# Binding a helical surface on a Chaetocerotales globin

A site that mixes exposed hydrocarbon with charged groups poses a double problem: a binder must cover the nonpolar patches while leaving each charge a partner or access to water. The target, a globin domain-containing protein from Chaetocerotales, has such a surface, with glycine and aliphatic residues alongside lysines and glutamates.

Target sequence: MASKVIESWKLITAIPNYEEVAGELLFKNIFTIAPEAYGLFSFSKDYDIMSNELFASQKFKKHAAGVIGTVNVAVGMLGPDLSPLADILKGLGRKHKVYGVLEAHYDIVGQALIQTLSDAMADAFSDEVKAAWGEVWGVISSTMIEGAGYRK

Starting minibinder, 90 residues: QEDALEAAVDFLERNYDFDDDFDFFGDLIPFARQQLRNWKRNGASKGDIRFLARMLIHILRLVRKFSEDEEEKEEISEAIERLERYLERQ

In silico complex, binder last:
């Protein structure tokens, strides 16, 4: 599980400017799957959804690259002890709830991430690698949901 | 030692202008501050320290990438180098 995620992620980080490249792709996938989530982002005030102006903006680029940077941190933490990752993820979950992210949005983001990895890795995104990412996302999302406390 | 970590967190708290209201990456900075506070009280493992140093280096690299200020970029490079040296000692 973890080793397949760690090794496959190297294919993403080898892409020139991967934070911006993968970030744009991820958010295009998110907005395709769930356009209703667009309004949660500050850049929705200034730019139309899926517009060239949105994707060229520094506001979008910084946000999208930051999300990919967070994934990179999380992948770097994969190993036998996930304690530091759990504390981070619980905090992120709390903040997302404050900004209106719903529990159901985590599945949408997971779908978008898998599609992004599939697009970027092509044939290297085997069924085994896909399953490994699905399991890791399951742990990440459940930890964030726990931190958010939606059912409290 | 923890001076390098403290300096990096101080720098990011003063200068982080990477993203807006609900950015995942920006939340890592307050998390890092909280970890440093907890470690003063309770101690830290070498693994925890190495993780935080790597996390801060990654944040700094991305902030540098989007910086339009050459002096800021140089300051960030120095902070990264200090953290890398710190990691080598851990």
């Amino acid at each position: 599980m973890a080793s397949k995620v760690i090794e496959s992620w190297k294919l993403i980080t080898a892409i020139p400017n991967y934070e911006e490249v993968a970030g744009e792709l991820l958010f295009k996938n998110i907005f395709t799957i769930a356009p209703e989530a667009y309004g949660l982002f500050s850049f929705s005030k200034d730019y139309d959804i899926m517009s060239n102006e949105l994707f060229a903006s520094q506001k979008f680029k910084k946000h999208a690259a930051g999300v990919i940077g967070t994934v990179n941190v999380a992948v770097g933490m994969l190993g036998p002890d996930l304690s530091p990752l759990a504390d981070i993820l619980k905090g992120l979950g709390r903040k997302h709830k404050v900004y209106g992210v719903l529990e159901a949005h985590y599945d949408i983001v997971g779908q978008a991430l898998i599609q992004t990895l599939s697009d970027a890795m092509a044939d290297a995104f085997s069924d085994e690698v896909k399953a490994a990412w699905g399991e890791v996302w399951g742990v990440i999302s459940s930890t964030m949901i726990e931190g958010a406390g939606y059912r409290k | 030692q923890e001076d390098a970590l403290e300096a990096a967190v101080d720098f990011l708290e003063r200068n982080y202008d990477f993203d807006d209201d609900f950015d995942f990456f920006g939340d890592l900075i307050p998390f890092a501050r909280q970890q440093l506070r907890n470690w003063k009280r309770n101690g830290a493992s070498k693994g925890d320290i190495r993780f935080l140093a790597r996390m801060l280096i990654h944040i700094l690299r991305l902030v540098r990438k989007f910086s339009e200020d050459e002096e800021e970029k140089e300051e960030i490079s120095e902070a990264i180098e200090r953290l890398e040296r710190y990691l080598e000692r851990q």

All structures and binding outcomes here are computed predictions, not assay results. Each design makes replacements in the parent sequence, the best so far, and is compared with it. Replacements carry forward only where stated. Target residues are marked as such, and all others are the binder's.

## Design 1: F22L and L62S

Swapped into the parent sequence, F22L and L62S impair predicted binding. In the parent, loop residue F22 lies against target F41, H96 and Y99, while L62 on helix 3 meets target E19 and A65. Smaller side chains may cover these patches poorly, but the variant cannot be placed reliably.

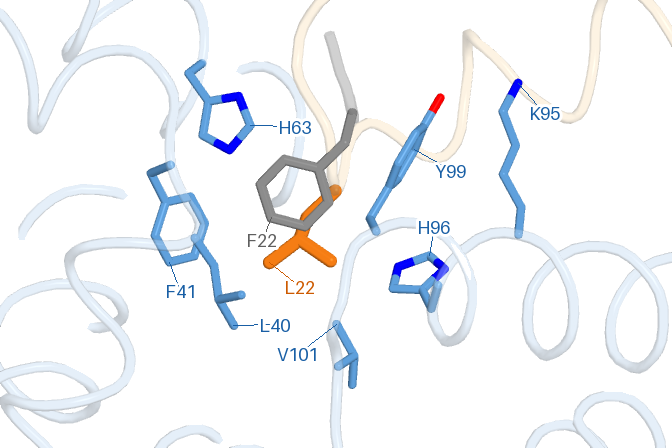
F22L near target F41, H96 and Y99, with the old side chain gray, the new one orange and target residues blue. Only one of the repeated predictions is pictured each time, with dashes for its possible hydrogen bonds; the text goes by what most predictions agree on, which may be fewer bonds.

## Design 2: F22N, D48Y and K65T

The form with F22N, D48Y and K65T is expected to grip less tightly. It gives up the F22 ring and the K65 amine, which hydrogen-bonds to target N17 and pairs with target E19. D48 has no lasting contact to lose. The new pose is uncertain.

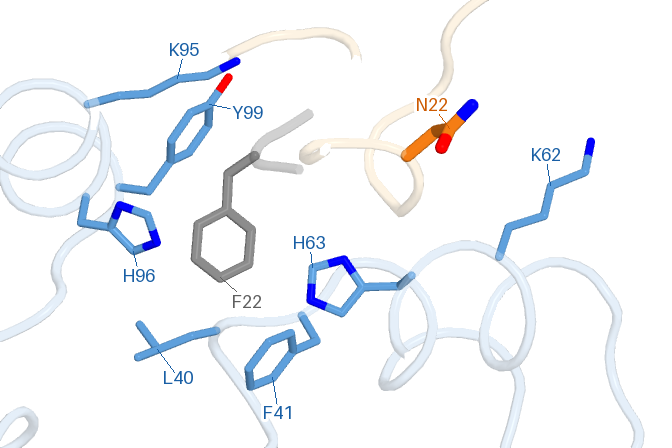
F22N, laid onto the earlier design's pose, near target F41, H96 and Y99.

## Design 3: F18M and M55L

Predicted binding with F18M and M55L worsens. Loop residue 18 lets go of target K62, while L55 on helix 3 keeps target V73 and adds target T70. Elsewhere, F24 loses target H96 and H58 stops packing against target G69. The losses may outweigh the new packing.

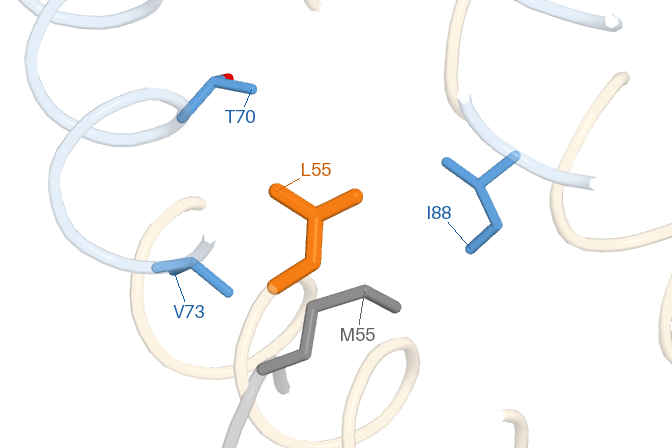
M55L beside target T70, V73 and I88.

## Design 4: F24A and D27I

For F24A and D27I, predicted binding moves in no clear direction. Alanine keeps target T70 but gives up the ring's contacts with target V67, L92 and H96. I27 on helix 2 trades a salt bridge to target K95 for packing against target I88, and D23 takes up that lysine. The F24 ring appears dispensable, at least in this combination.

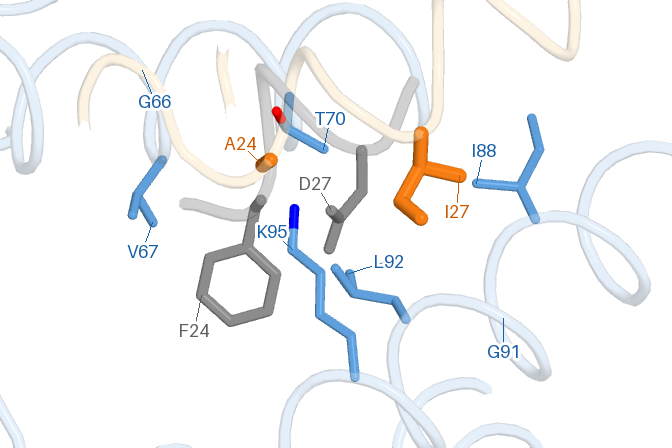
F24A and D27I near target T70, I88, L92 and K95.

## Design 5: D20S and D48E

D20S and D48E are neutral for predicted binding. Neither aspartate holds a steady contact beforehand. Afterward, S20 only grazes target S42 and Y99, and E48 on helix 3 stays unengaged, which fits the flat result.

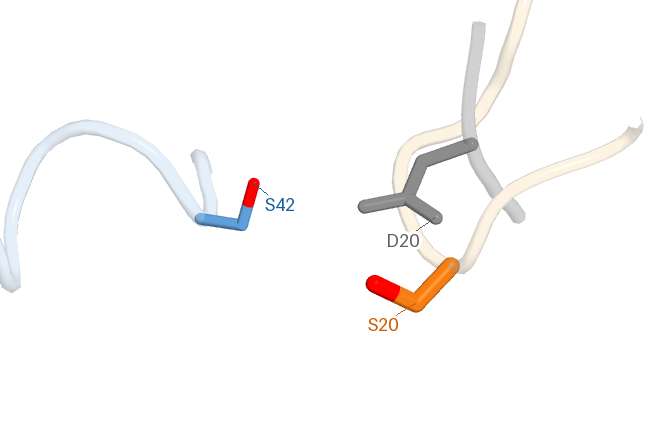
D20S near target S42, with the old binder laid onto the new pose.

## Design 6: D27S and F66L

Introduced into the parent sequence, D27S and F66L weaken modelled binding. Serine loses the salt bridge to target K95. F66 on helix 3 spans target E20, K61, K62 and A65, whereas leucine reaches only target K62. A broad ring probably covers the hydrocarbon stems of these charged residues better.

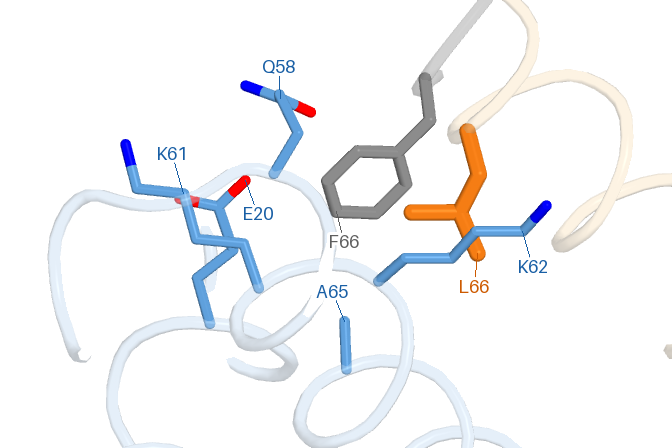
F66L near target E20, K61, K62 and A65.

## Design 7: D17E, D20R and F66L

The binder carrying D17E, D20R and F66L has a looser predicted grip. Loop positions 17 and 20 make at most glancing contact before and after. L66 loses target K61, and F25 and H58 no longer pack against target G69. Suspicion again falls on F66L, although it is never tested alone.

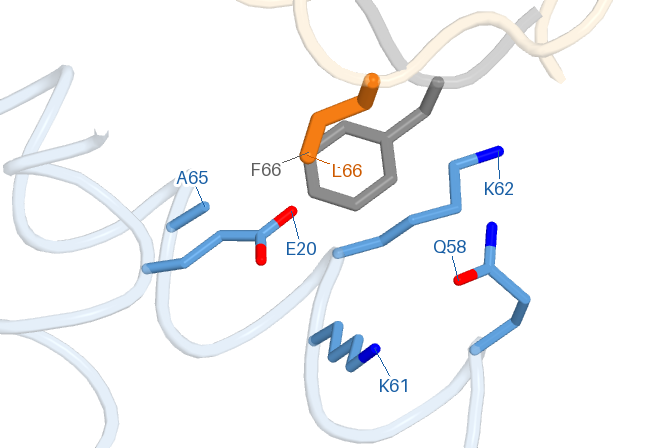
F66L with target E20, Q58, K61, K62 and A65.

## Design 8: D20A, D21K and H58D

Computed binding with D20A, D21K and H58D holds. Position 20 stays free, and K21 settles against target Y99, which aspartate only brushes. D58 on helix 3 keeps a hydrogen bond to target N72 but loses target G69 and V73. Gains and losses may cancel.

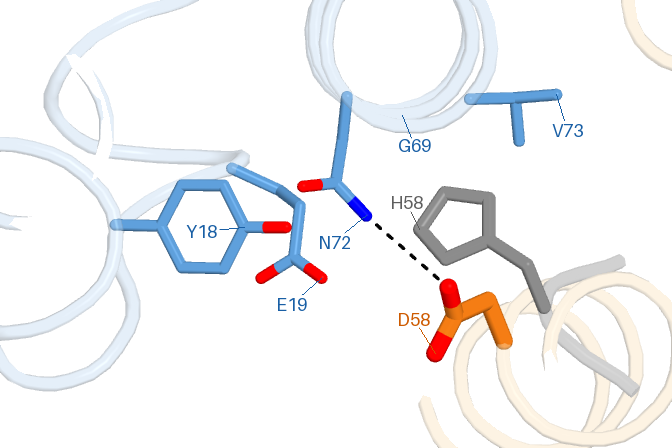
H58D beside target G69, N72 and V73.

## Design 9: F22M and F66E

For F22M and F66E, the predicted direction is sharply downward. Both rings go, one from beside target H96 and Y99, the other from beside target E20, which could repel the incoming glutamate. Without a dependable pose, this remains inference.

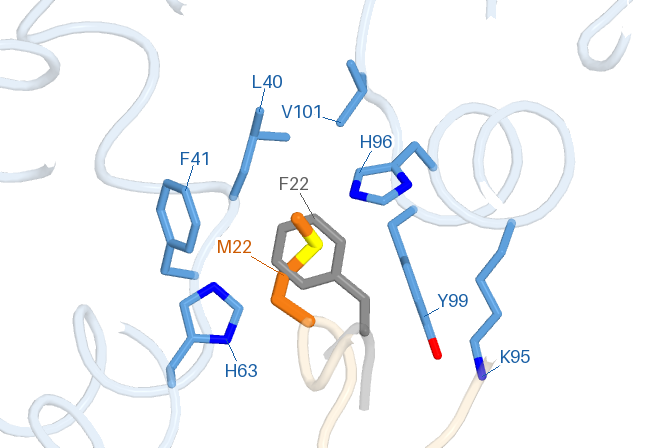
F22M near target F41, H96 and Y99.

## Design 10: F24H and F66M

F24H and F66M are unfavorable for predicted binding. The more polar H24 keeps target V67 and H96 but exchanges target T70 and L92 for target H63. M66 loses target A65, again suggesting that a nonaromatic chain covers this patch less well.

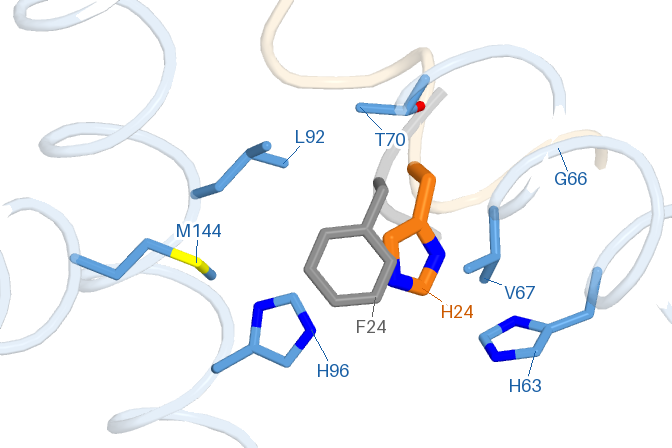
F24H among target H63, V67, T70, L92 and H96.

## Design 11: D21L, F22P and F24G

Placed in the parent sequence, D21L, F22P and F24G reduce expected binding. D21 only skims target Y99, but both phenylalanines rest against target H96. Removing them together while proline constrains the backbone may disturb the loop, though no trustworthy pose shows how.

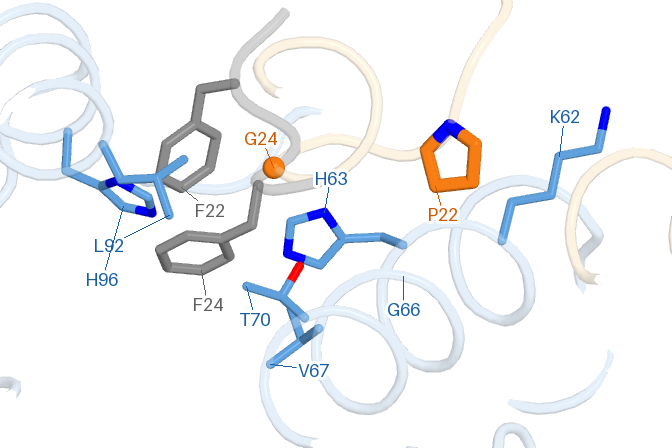
F24G and F22P near target H63, V67, L92 and H96.

## Design 12: F25H, L62E and F66M

The F25H, L62E and F66M form is predicted to hold on far less tightly. F25 on helix 2 normally lies over target G66 and G69, where the absence of side chains leaves room for a ring. Histidine adds polarity there, and E62 could repel target E19. The new contacts are unresolved.

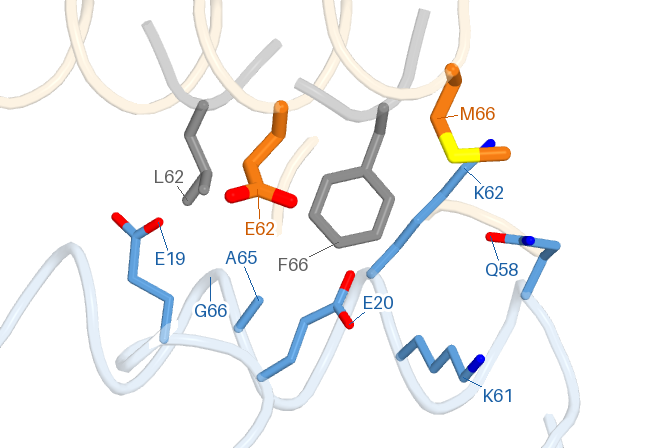
F66M and L62E near target E19, E20, K62 and A65.

## Design 13: F24G and D27E

Predicted binding with F24G and D27E improves greatly. G24 loses target V67 and H96 and only brushes target T70 and L92. The longer E27 keeps the salt bridge to target K95 and reaches target G91. Meanwhile, D19 gains a backbone hydrogen bond to target Y99, and D21 a salt bridge to target K62.

A small, flexible glycine may let the loop settle differently. Design 11 shows that it is no guarantee, so any benefit may depend on keeping D21 and F22 or adding E27. Both replacements carry forward.

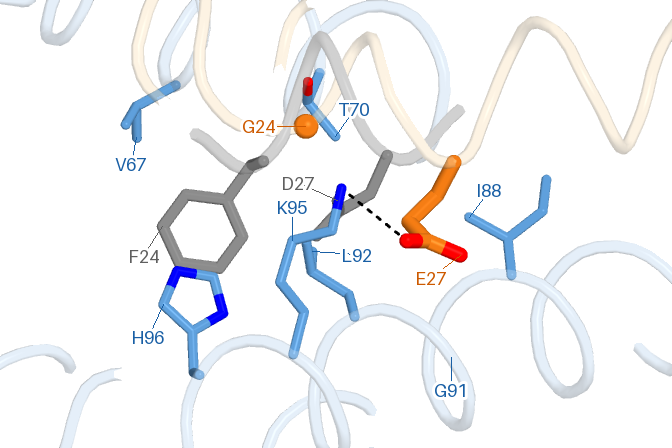
D27E and F24G near target T70, G91, L92 and K95.

## Design 14: L28F and H58N

With L28F and H58N, computed binding heads downward from the new parent sequence. F28 on helix 2 keeps target V73 and I88 and adds target T70, while N58 leaves target G69 and grazes target N72. The loop loses salt bridges to target K59 and K62 and the backbone hydrogen bond between D23 and target V67. The bulkier ring may push it out of place.

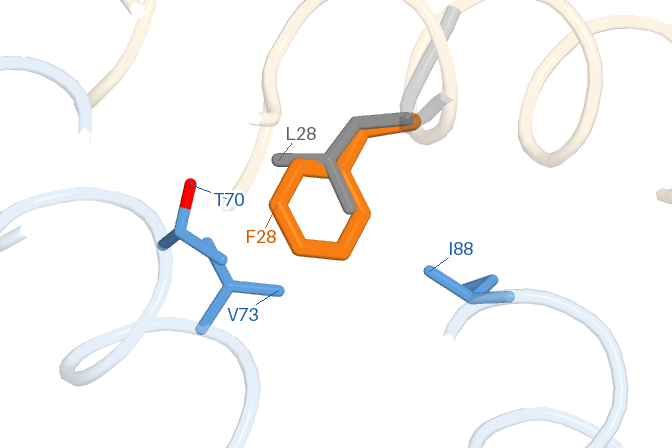
L28F beside target T70, V73 and I88.

## Design 15: F22D, E27T and L62W

F22D, E27T and L62W are strongly unfavorable for modelled binding. In this parent, F22 lies against target K62 and G66, packing that aspartate is unlikely to reproduce. Threonine cannot form a salt bridge with target K95, and tryptophan may crowd target E19 and A65. No reliable pose distinguishes these explanations.

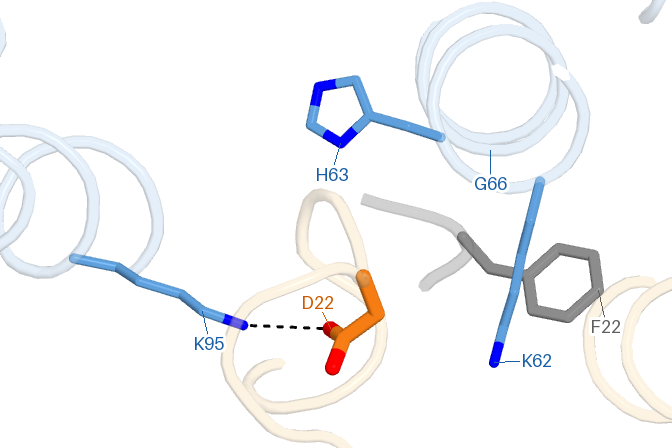
F22D near target K62, H63 and G66.

## Design 16: A4P, F31W and H58N

Added to the parent sequence, A4P, F31W and H58N boost predicted binding. Position 4 on helix 1 stays out of contact, and N58 again trades target G69 for a light touch on target N72. W31 on helix 2 meets target M77, P84 and I88, as phenylalanine does, but its larger ring may cover this nonpolar patch more fully. E27 also gains packing against target K95, and F51 against target V73. No replacement is isolated, and all three carry forward.

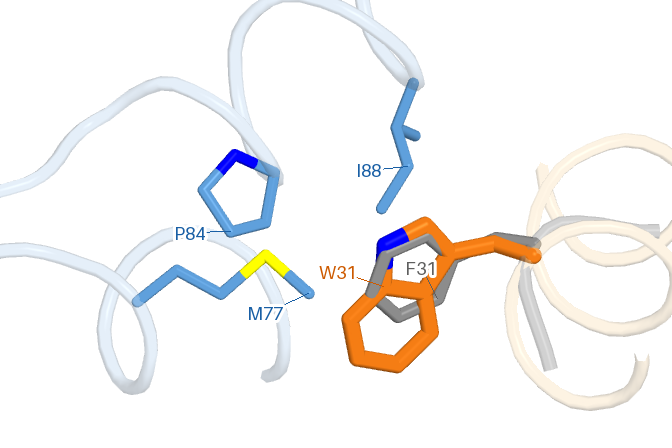
F31W against target M77, P84 and I88.

## Design 17: D19A, D20E and F51M

The D19A, D20E and F51M form has a far weaker predicted grip. A19 loses the backbone hydrogen bond to target Y99. The binder's E20 keeps its hydrogen bond to target S42 but not to target H63, and D23 loses its own to target H96. M51 on helix 3 keeps target M77 but shifts from target V73 and G76 to target P84. Both loop bonding and ring packing may matter.

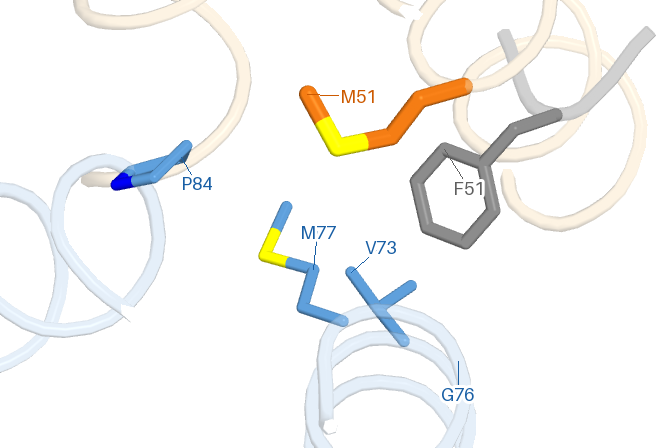
F51M near target V73, G76, M77 and P84.

## The resulting binder

Design 16 is the best overall, with far better predicted binding than the start. It carries A4P, F24G, D27E, F31W and H58N.

Final sequence: QEDPLEAAVDFLERNYDFDDDFDGFGELIPWARQQLRNWKRNGASKGDIRFLARMLINILRLVRKFSEDEEEKEEISEAIERLERYLERQ

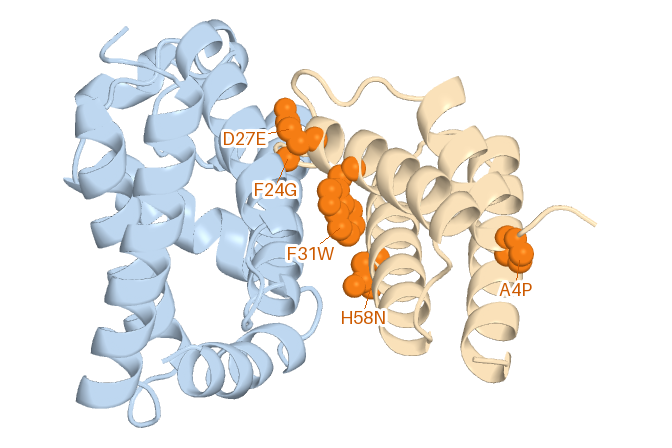
The final complex, with the target pale blue, the binder pale orange and side chains that differ from the start as orange spheres.

## What this target wants

The predictions favor an acidic loop that engages through both backbone and side chains. D19 and D20 hydrogen-bond to the target, D21 pairs with target K62, and D23 joins helix residue E27 at target K95. Glycine at 24 is favored together with E27.

They also favor aromatic side chains at 22, 25, 31, 51 and 66, covering glycines, nonpolar patches and the stems of charged residues. Medium-sized hydrophobic side chains at 28, 55 and 62 fill in between, and K65 supplies a positive charge beside target E20.

The predictions argue against removing F22 or F66, replacing L62, enlarging L28, or altering D19, D20 and F51 together. Each warning comes from combined replacements, with the most consistent evidence at 22 and 66.